Antibody substitutions against a mannose-specific PTS IIA component

An arginine on a target helix, met by acidic antibody side chains and neighboured by exposed leucines, is the most distinctive residue of this site. The target is the mannose-specific IIA component of a phosphotransferase system (PTS) from Erysipelotrichaceae, and the binder is an antibody Fv. Nothing here was measured: every structure and every effect on binding is a model's prediction.

Target sequence: MRKILIASHGKFAEGVVDTVTFFAGEQNISFICAYIDNQSLQEKIEVALQDIKEEDELVIFTDLLGGSVNRAFLPYLQRQHTHIITGVNLAVILEIVAKQDDYLMNEEVNAIVNEAQKQLVYLNCYEVMTSEDDE

Starting design: VH: EVKLEESGGGLVQPGGSMKLSCVASGFNFKGSDMNWVRQSPEKGLEWVAEIDPENDDEGTHYAESVKGRFTISRDDSKSSVYLQMNNLRPEDTGIYYCTRFFSTSFDYWGQGTLVTVSA VL: DIVLTQSPASLAVSLGQRATISCRASESPNGNVPVIINWFQQKPGQPPKLLIYSTTNLASGVPARFSGSGSGTDFSLNIHPMEEDDIAMYFCQQSLILPTTFGGGTKLEIK

Here is the predicted structure of the unmutated complex.
């Protein structure tokens, strides 16, 4: 089964899950909001992952590349069927949520990330044409 | 304007103790990962300790060379980070910088405070 | 621990020319964790100053004549054109893998 976890400094993760539920309905998504109370990040991770089985696929989204929340999940890179995606936008999360139950391959996840990056644009300078398109 | 100001350095004999302080302003200290980085001619730049926004010991990390001897702590009400250094050795000699780690980098640095461990 | 090896240890470059400083990372015991390199400039009596973060991104206020590149274990800082203000020590640093580590530094001088 695919288990999705969103983790962030502060309440960003909670807001993202709320937005994902708005667009995609109820999903099996857990979230961690770090540094908002007295429970440590490691305790929150243990609680969020306590029911994960060896065969489960785990997809972890974090807010900042290299931040303490992102780094807390680095040990999980050794686990099979585990994907860590950081610096997230809504597009990458919605795309993963919409995928079928089959295990995601690394090249597939990387392609999803590459496409999602194209959704972060500065509209004032956004080019709507390629070399072969007209306006 | 961002400022980090270290204090508490000086001369100390081997085996002695010293506490460094750093007072921060101009950014959200409470939410920040704070660090000590030291510099010496022999070893160059060396990370010493980090304290996350956590309120407990799980948010502290140490270089192997200082584990068990140094303790990093913070007081968010004073926007301050501290480094308690015990059982000091000559190889702990150097300039100690207070710095903030944000995302992938150390973006704010203090001017440093000199610690000299010599008989 | 990730060991960063900078080369050369000292470099003299004529004004207006290109300075290139290399940083090579040792392989991590956990081979899945990528190496991300930051670059710092340090002038005498001053703390390090961030120039490049996340391998290629210019820090705020840093002139466009500085650039970073690389991937895997091999990384470079380029300065072109070389100016007098660029005389300093330069350090690479990796940040994702604890303990974070620094290169040994490169002294950059005018030829």
């Amino acid at each position: 089964m695919r288990k999705i976890l969103i983790a962030s400094h502060g309440k960003f993760a909670e807001g993202v899950v709320d937005t994902v539920t708005f667009f995609a309905g109820e999903q099996n998504i857990s979230f961690i909001c770090a540094y908002i109370d007295n429970q440590s990040l490691q305790e929150k991770i243990e609680v969020a992952l306590q029911d994960i089985k060896e065969e489960d696929e785990l997809v972890i989204f974090t807010d900042l590349l290299g931040g303490s929340v992102n780094r807390a999940f680095l040990p999980y890179l050794q686990r099979q069927h585990t994907h860590i995606i950081t610096g997230v936008n809504l597009a990458v999360i919605l795309e993963i949520v919409a995928k079928q139950d089959d295990y995601l391959m690394n090249e597939e996840v990387n392609a999803i990330v590459n496409e999602a990056q194209k959704q972060l644009v500065y509209l004032n300078c956004y080019e709507v044409m390629t070399s072969e398109d007209d306006e | 304007e961002v400022k980090l100001e270290e204090s508490g350095g000086g001369l100390v004999q081997p085996g002695g103790s010293m506490k460094l302080s750093c007072v921060a302003s101009g950014f959200n200290f409470k939410g920040s990962d704070m660090n000590w980085v030291r510099q010496s001619p022999e070893k160059g730049l060396e990370w010493v300790a980090e304290i996350d926004p956590e309120n407990d010991d799980e948010g502290t990390h140490y270089a192997e060379s200082v584990k068990g001897r140094f303790t990093i702590s913070r007081d968010d009400s004073k926007s301050s980070v501290y480094l308690q250094m015990n059982n000091l050795r000559p190889e702990d000699t150097g300039i100690y910088y207070c710095t903030r780690f944000f995302s992938t980098s150390f973006d704010y640095w203090g001017q440093g405070t000199l610690v000299t461990v010599s008989a | 621990d990730i060991v960063l090896t900078q080369s050369p240890a000292s470099l003299a470059v004529s004004l207006g020319q290109r300075a290139t400083i290399s940083c090579r990372a040792s392989e991590s015991p956990n081979g899945n964790v990528p190496v991300i390199i930051n670059w710092f400039q340090q002038k005498p009596g001053q703390p390090p100053k961030l120039l490049i973060y996340s391998t290629t991104n210019l820090a705020s206020g840093v002139p466009a004549r500085f650039s970073g590149s690389g991937s895997g274990t091999d990384f470079s800082l380029n300065i072109h054109p070389m100016e007098e203000d660029d005389i300093a020590m330069y350090f690479c640093q990796q940040s994702l893998i604890l303990p974070t580590t620094f290169g040994g530094g490169t002294k950059l001088e005018i030829k």

Numbering runs sequentially along each chain, not by an antibody scheme. Binder residues are marked VH or VL, and unmarked residues belong to the target. Each candidate is built on and compared with the template, the best design so far.

1. Q: VL Ser95, in CDR-L3, only grazes the target's Arg71. What does VL S95Y do?

A: It is predicted to destabilize the complex, and the template stays. The model cannot place this candidate reliably, so there are no new contacts to interpret. Tyrosine may simply be too bulky for the space serine occupies.

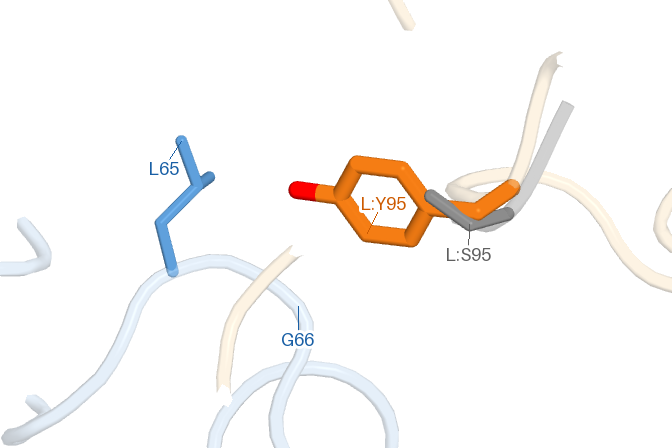
VL S95Y near the target's Leu65 and Gly66, with the old side chain in gray, the new one in orange and target residues in blue. In every panel, a dashed line is a polar contact in that particular model; only those that persist from model to model count as bonds in the text.

2. Q: VH Pro53, in CDR-H2, rests against the ring of the target's Tyr35. How does VH P53S fare?

A: It is expected to hurt badly and is dropped. No dependable binding geometry emerges, leaving the cause uncertain. Serine replaces a rigid, nonpolar ring with a small polar group, which might suit the loop or its aromatic neighbour poorly.

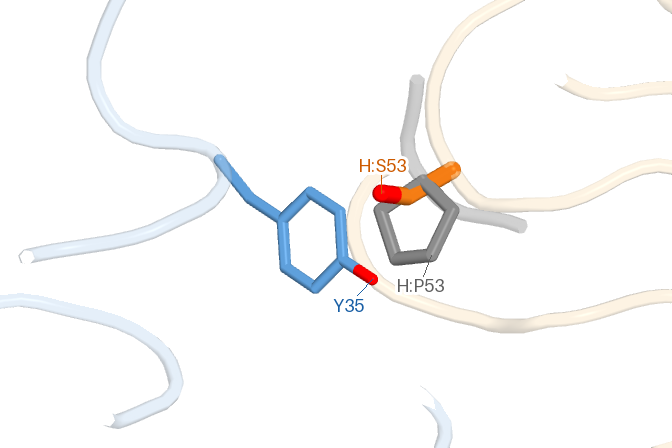
VH P53S beside the target's Tyr35.

3. Q: In CDR-L1, VL Asn30 touches Gln78, while VL Asn32 lies against Leu77 and hydrogen-bonds to its backbone. What follows from VL N30D with VL N32Y?

A: The pair is predicted to improve binding, and both enter the template. VL Asp30 has no lasting target contact, whereas VL Tyr32 covers Leu77 and Gln78 and hydrogen-bonds to the latter. A broad ring with a polar tip plausibly suits this mixed surface, but neither substitution is tested alone, so the credit cannot be divided.

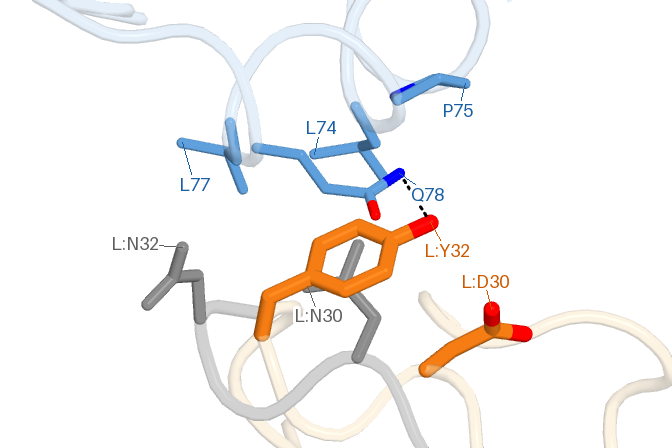
VL N32Y and VL N30D with the target's Leu74, Pro75, Leu77 and Gln78.

4. Q: VH Ser103, in CDR-H3, hydrogen-bonds to the backbone of Leu65, and its own backbone bonds to that of Gly67. What is the effect of VH S103D?

A: This candidate is predicted to impair binding and is set aside. The aspartate loses both bonds and only brushes Leu65. Serine's hydroxyl can donate a hydrogen bond to a backbone carbonyl, while a charged carboxylate cannot, which probably makes it a poor match for this loop.

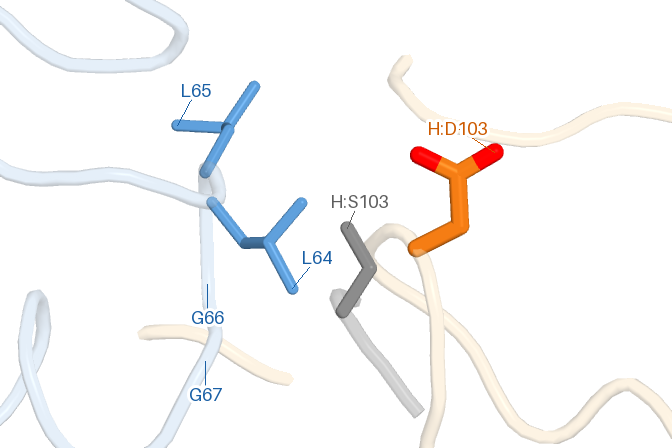
VH S103D against the target's Leu64, Leu65, Gly66 and Gly67.

5. Q: VH Asp33, in CDR-H1, forms a salt bridge with Arg71. What happens with VH D33K?

A: The charge reversal is expected to hurt, so the template keeps its aspartate. Lysine puts a positive charge close to Arg71, apparently turning attraction into repulsion. A new contact between VL Leu98 and Arg71 does not compensate.

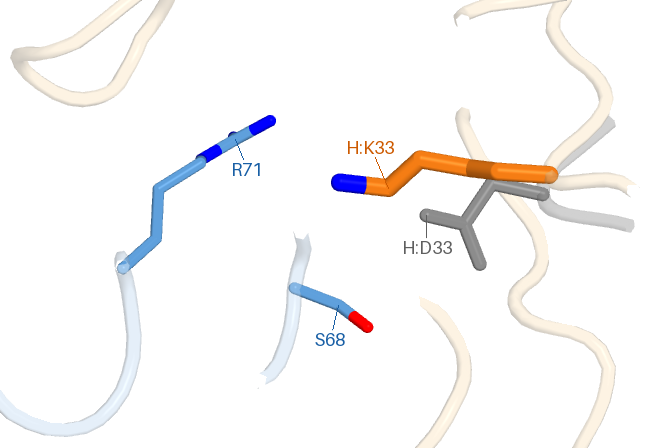
VH D33K with the target's Ser68 and Arg71.

6. Q: VH Pro53 still leans on Tyr35. What does VH P53G do?

A: Predicted binding is about the same, and proline stays. Glycine hardly reaches Tyr35, and VH Glu54 loses its contact with Ser40 and its hydrogen bond to the Leu41 backbone, while VH Glu58 gains contact with Gln42. Since glycine is tolerated, lost packing alone is unlikely to explain the serine result. Perhaps proline and glycine both permit a loop shape that serine disfavors.

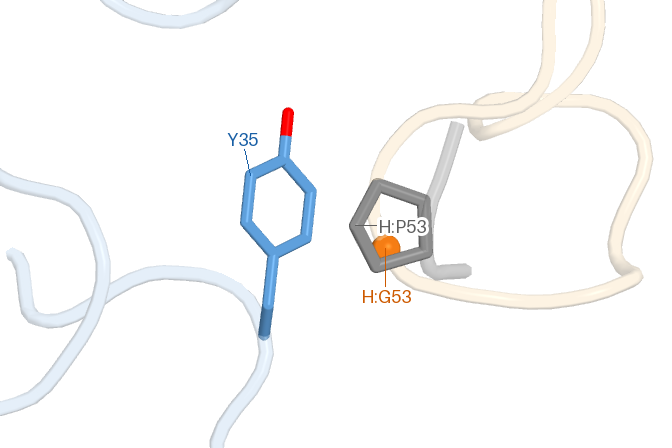
VH P53G beside the target's Tyr35.

7. Q: VL Tyr32 covers Leu77 and Gln78, hydrogen-bonding to the latter, and VL Val33 sits against Leu74. How does VL Y32Q with VL V33M compare?

A: Together they are predicted to destabilize the complex, and neither is kept. Methionine preserves the Leu74 contact, but glutamine merely skims Gln78. Loss of the aromatic cover is the likelier cause, though a cost from methionine cannot be excluded.

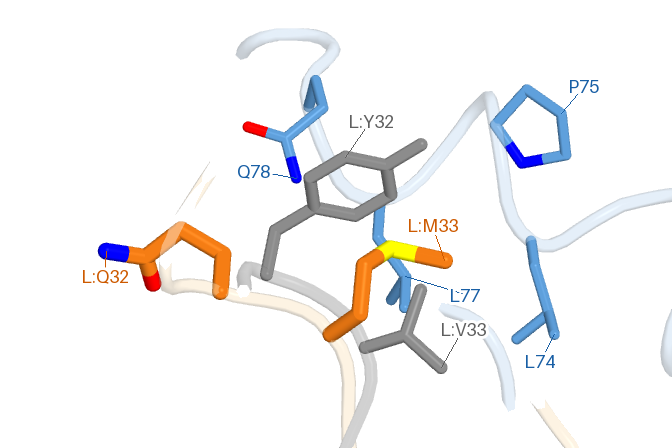
VL Y32Q and VL V33M with the target's Leu74, Pro75, Leu77 and Gln78.

8. Q: VH Phe101, in CDR-H3, lies against Arg71. What comes of VH F101R?

A: The substitution is predicted to stabilize the complex, and this candidate becomes the template. The new arginine still lies against Arg71 despite their like charges, while VH Asp52 gains contact with Ser68 and VH Glu58 with Gln42. Arginines can stack their flat guanidinium groups, and nearby binder acids may offset the repulsion. The gain could also come from the adjustments in CDR-H2.

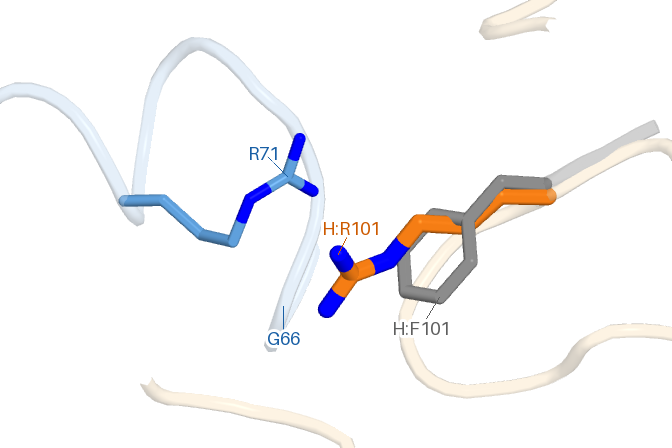
VH F101R with the target's Gly66 and Arg71.

9. Q: VL Ser54, in CDR-L2, makes only glancing contact with Leu65. What does VL S54W do?

A: Binding is predicted to be impaired, so serine remains. Tryptophan does settle against Leu65, and VH Ser103 gains contact with Leu64 and a backbone hydrogen bond to Arg71. However, VH Thr104 and VL Ile36 both lose Leu65, and VH Asp52 loses Ser68. The large ring seems to displace existing packing instead of adding to it.

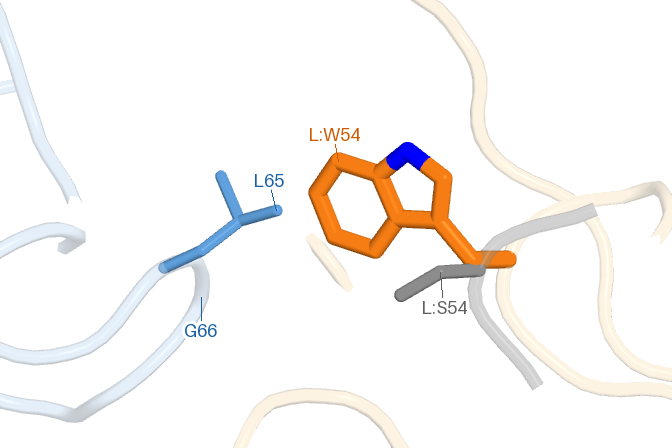
VL S54W with the target's Leu65 and Gly66.

10. Q: In CDR-H2, VH Asp52 touches Ser68 and now forms a salt bridge with Arg71, while VH Asp56 scarcely meets Ser40. What follows from VH D52G with VH D56E?

A: Little change in binding is expected, and the template stands. Glycine makes no persistent target contact, the glutamate only grazes Asn38, and VH Glu58 loses Gln42. The salt bridge from VH Asp52 thus looks dispensable, unless the second substitution masks its loss.

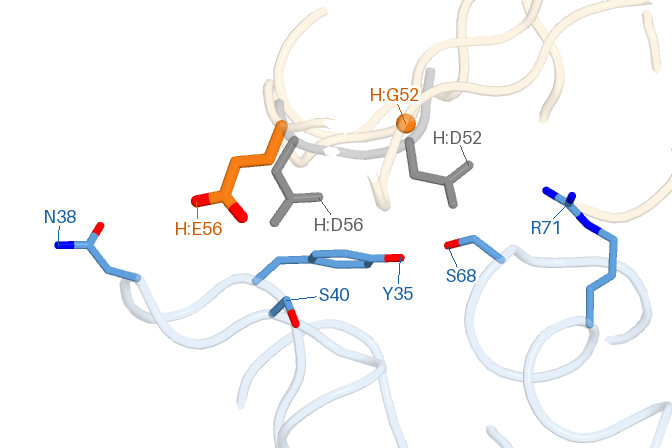
VH D52G and VH D56E with the target's Tyr35, Asn38, Ser40, Ser68 and Arg71.

11. Q: VH Thr104, in CDR-H3, nestles against Leu65. How does VH T104I fare?

A: The predicted effect is neutral, and threonine is retained. With isoleucine, the packing gives way to a hydrogen bond between its backbone and that of Leu65. The extra hydrophobic bulk appears to find nothing more to cover.

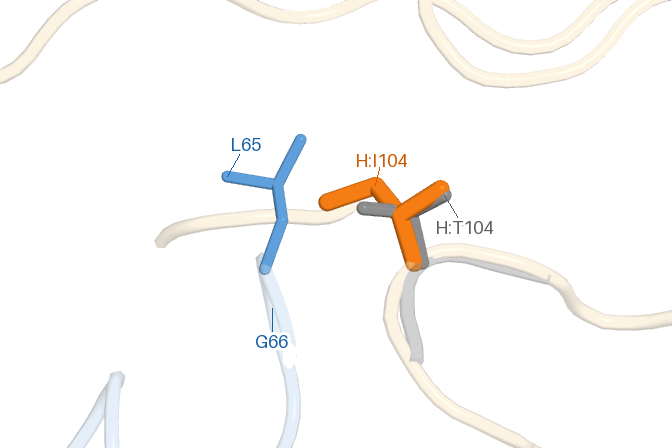
VH T104I with the target's Leu65 and Gly66.

12. Q: VH Asp52 still contacts Ser68 and pairs with Arg71. What is the effect of VH D52L?

A: It is expected to help, and leucine joins the template. The Ser68 contact survives, although the salt bridge goes, as does the contact between VH Glu58 and Gln42. With VH Asp33 and VH Glu50 available to Arg71, another acid may not repay the cost of shedding its water. Leucine would avoid that cost while filling space that glycine leaves empty.

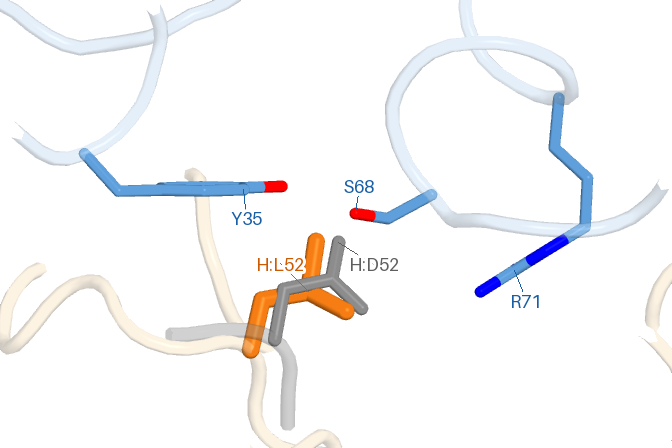
VH D52L with the target's Tyr35, Ser68 and Arg71.

13. Q: VH Asp33 continues to form its salt bridge with Arg71. What happens with VH D33E?

A: The complex is predicted to be about as stable as before, so aspartate stays. Glutamate keeps the salt bridge and also reaches Ser68, hydrogen-bonding to its side chain and backbone. These additions bring no clear gain. Taken with the lysine result, this suggests that charge matters more here than length.

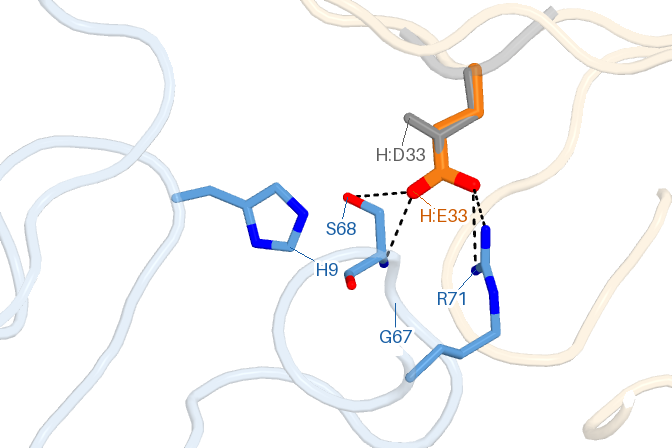
VH D33E with the target's His9, Gly67, Ser68 and Arg71.

14. Q: VL Leu96, in CDR-L3, presses against Leu74. What does VL L96E do?

A: It is predicted to destabilize the complex severely and is discarded. Glutamate makes only faint contact with Arg71 and Leu74, while VL Val33 loses Leu74 and VL Ile36 loses Leu65. New hydrogen bonds involving the backbone, from VL Asp30 to Gln78 and from VL Tyr32 to Leu74, do not make up for this. A charge in this hydrophobic patch probably disrupts the packing around it.

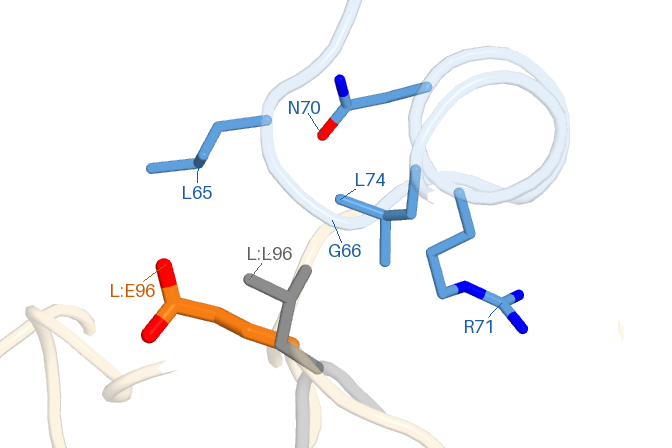
VL L96E with the target's Leu65, Gly66, Asn70, Arg71 and Leu74.

The best design overall is candidate 12, carrying VL N30D, VL N32Y, VH F101R and VH D52L. It is predicted to bind far better than the starting design, and its interface is modelled with confidence.

Final design: VH: EVKLEESGGGLVQPGGSMKLSCVASGFNFKGSDMNWVRQSPEKGLEWVAEILPENDDEGTHYAESVKGRFTISRDDSKSSVYLQMNNLRPEDTGIYYCTRRFSTSFDYWGQGTLVTVSA VL: DIVLTQSPASLAVSLGQRATISCRASESPDGYVPVIINWFQQKPGQPPKLLIYSTTNLASGVPARFSGSGSGTDFSLNIHPMEEDDIAMYFCQQSLILPTTFGGGTKLEIK

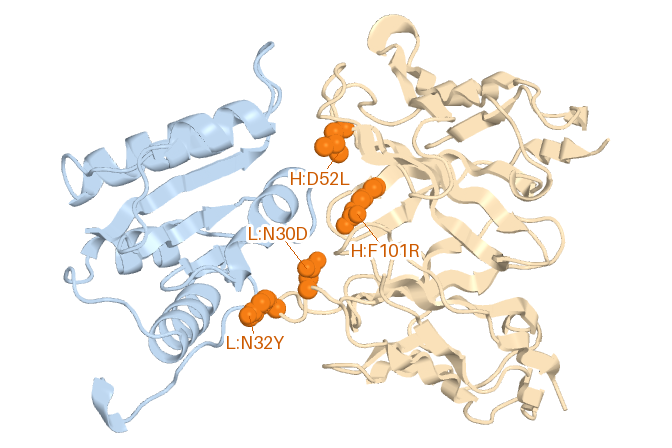
The whole final complex, with the target in pale blue, the binder in pale orange and side chains that differ from the start as orange spheres.

Around Arg71, the predictions favor an acid of either length at VH 33, alongside the untested salt bridge from VH Glu50. They also favor arginine at VH 101, which in the final model hydrogen-bonds to the Gly66 backbone, and leucine at VH 52 against Ser68. Charge alone is therefore an incomplete guide near this arginine.

The target's leucines appear to want well-fitted, largely nonpolar partners: VH Phe102 at Leu64, VH Thr104 and VL Ile36 at Leu65, VL Leu96 and VL Val33 at Leu74, and VL Tyr32, introduced together with VL Asp30, across Leu77 and Gln78. The Leu65 backbone suits a small hydrogen-bond donor at VH 103, and proline or glycine serves at VH 53 beside Tyr35. The predictions argue against lysine at VH 33, acids at VH 103 or VL 96, and large aromatics at VL 54 or VL 95, as well as serine at VH 53, although the structural reasons at VL 95 and VH 53 remain uncertain.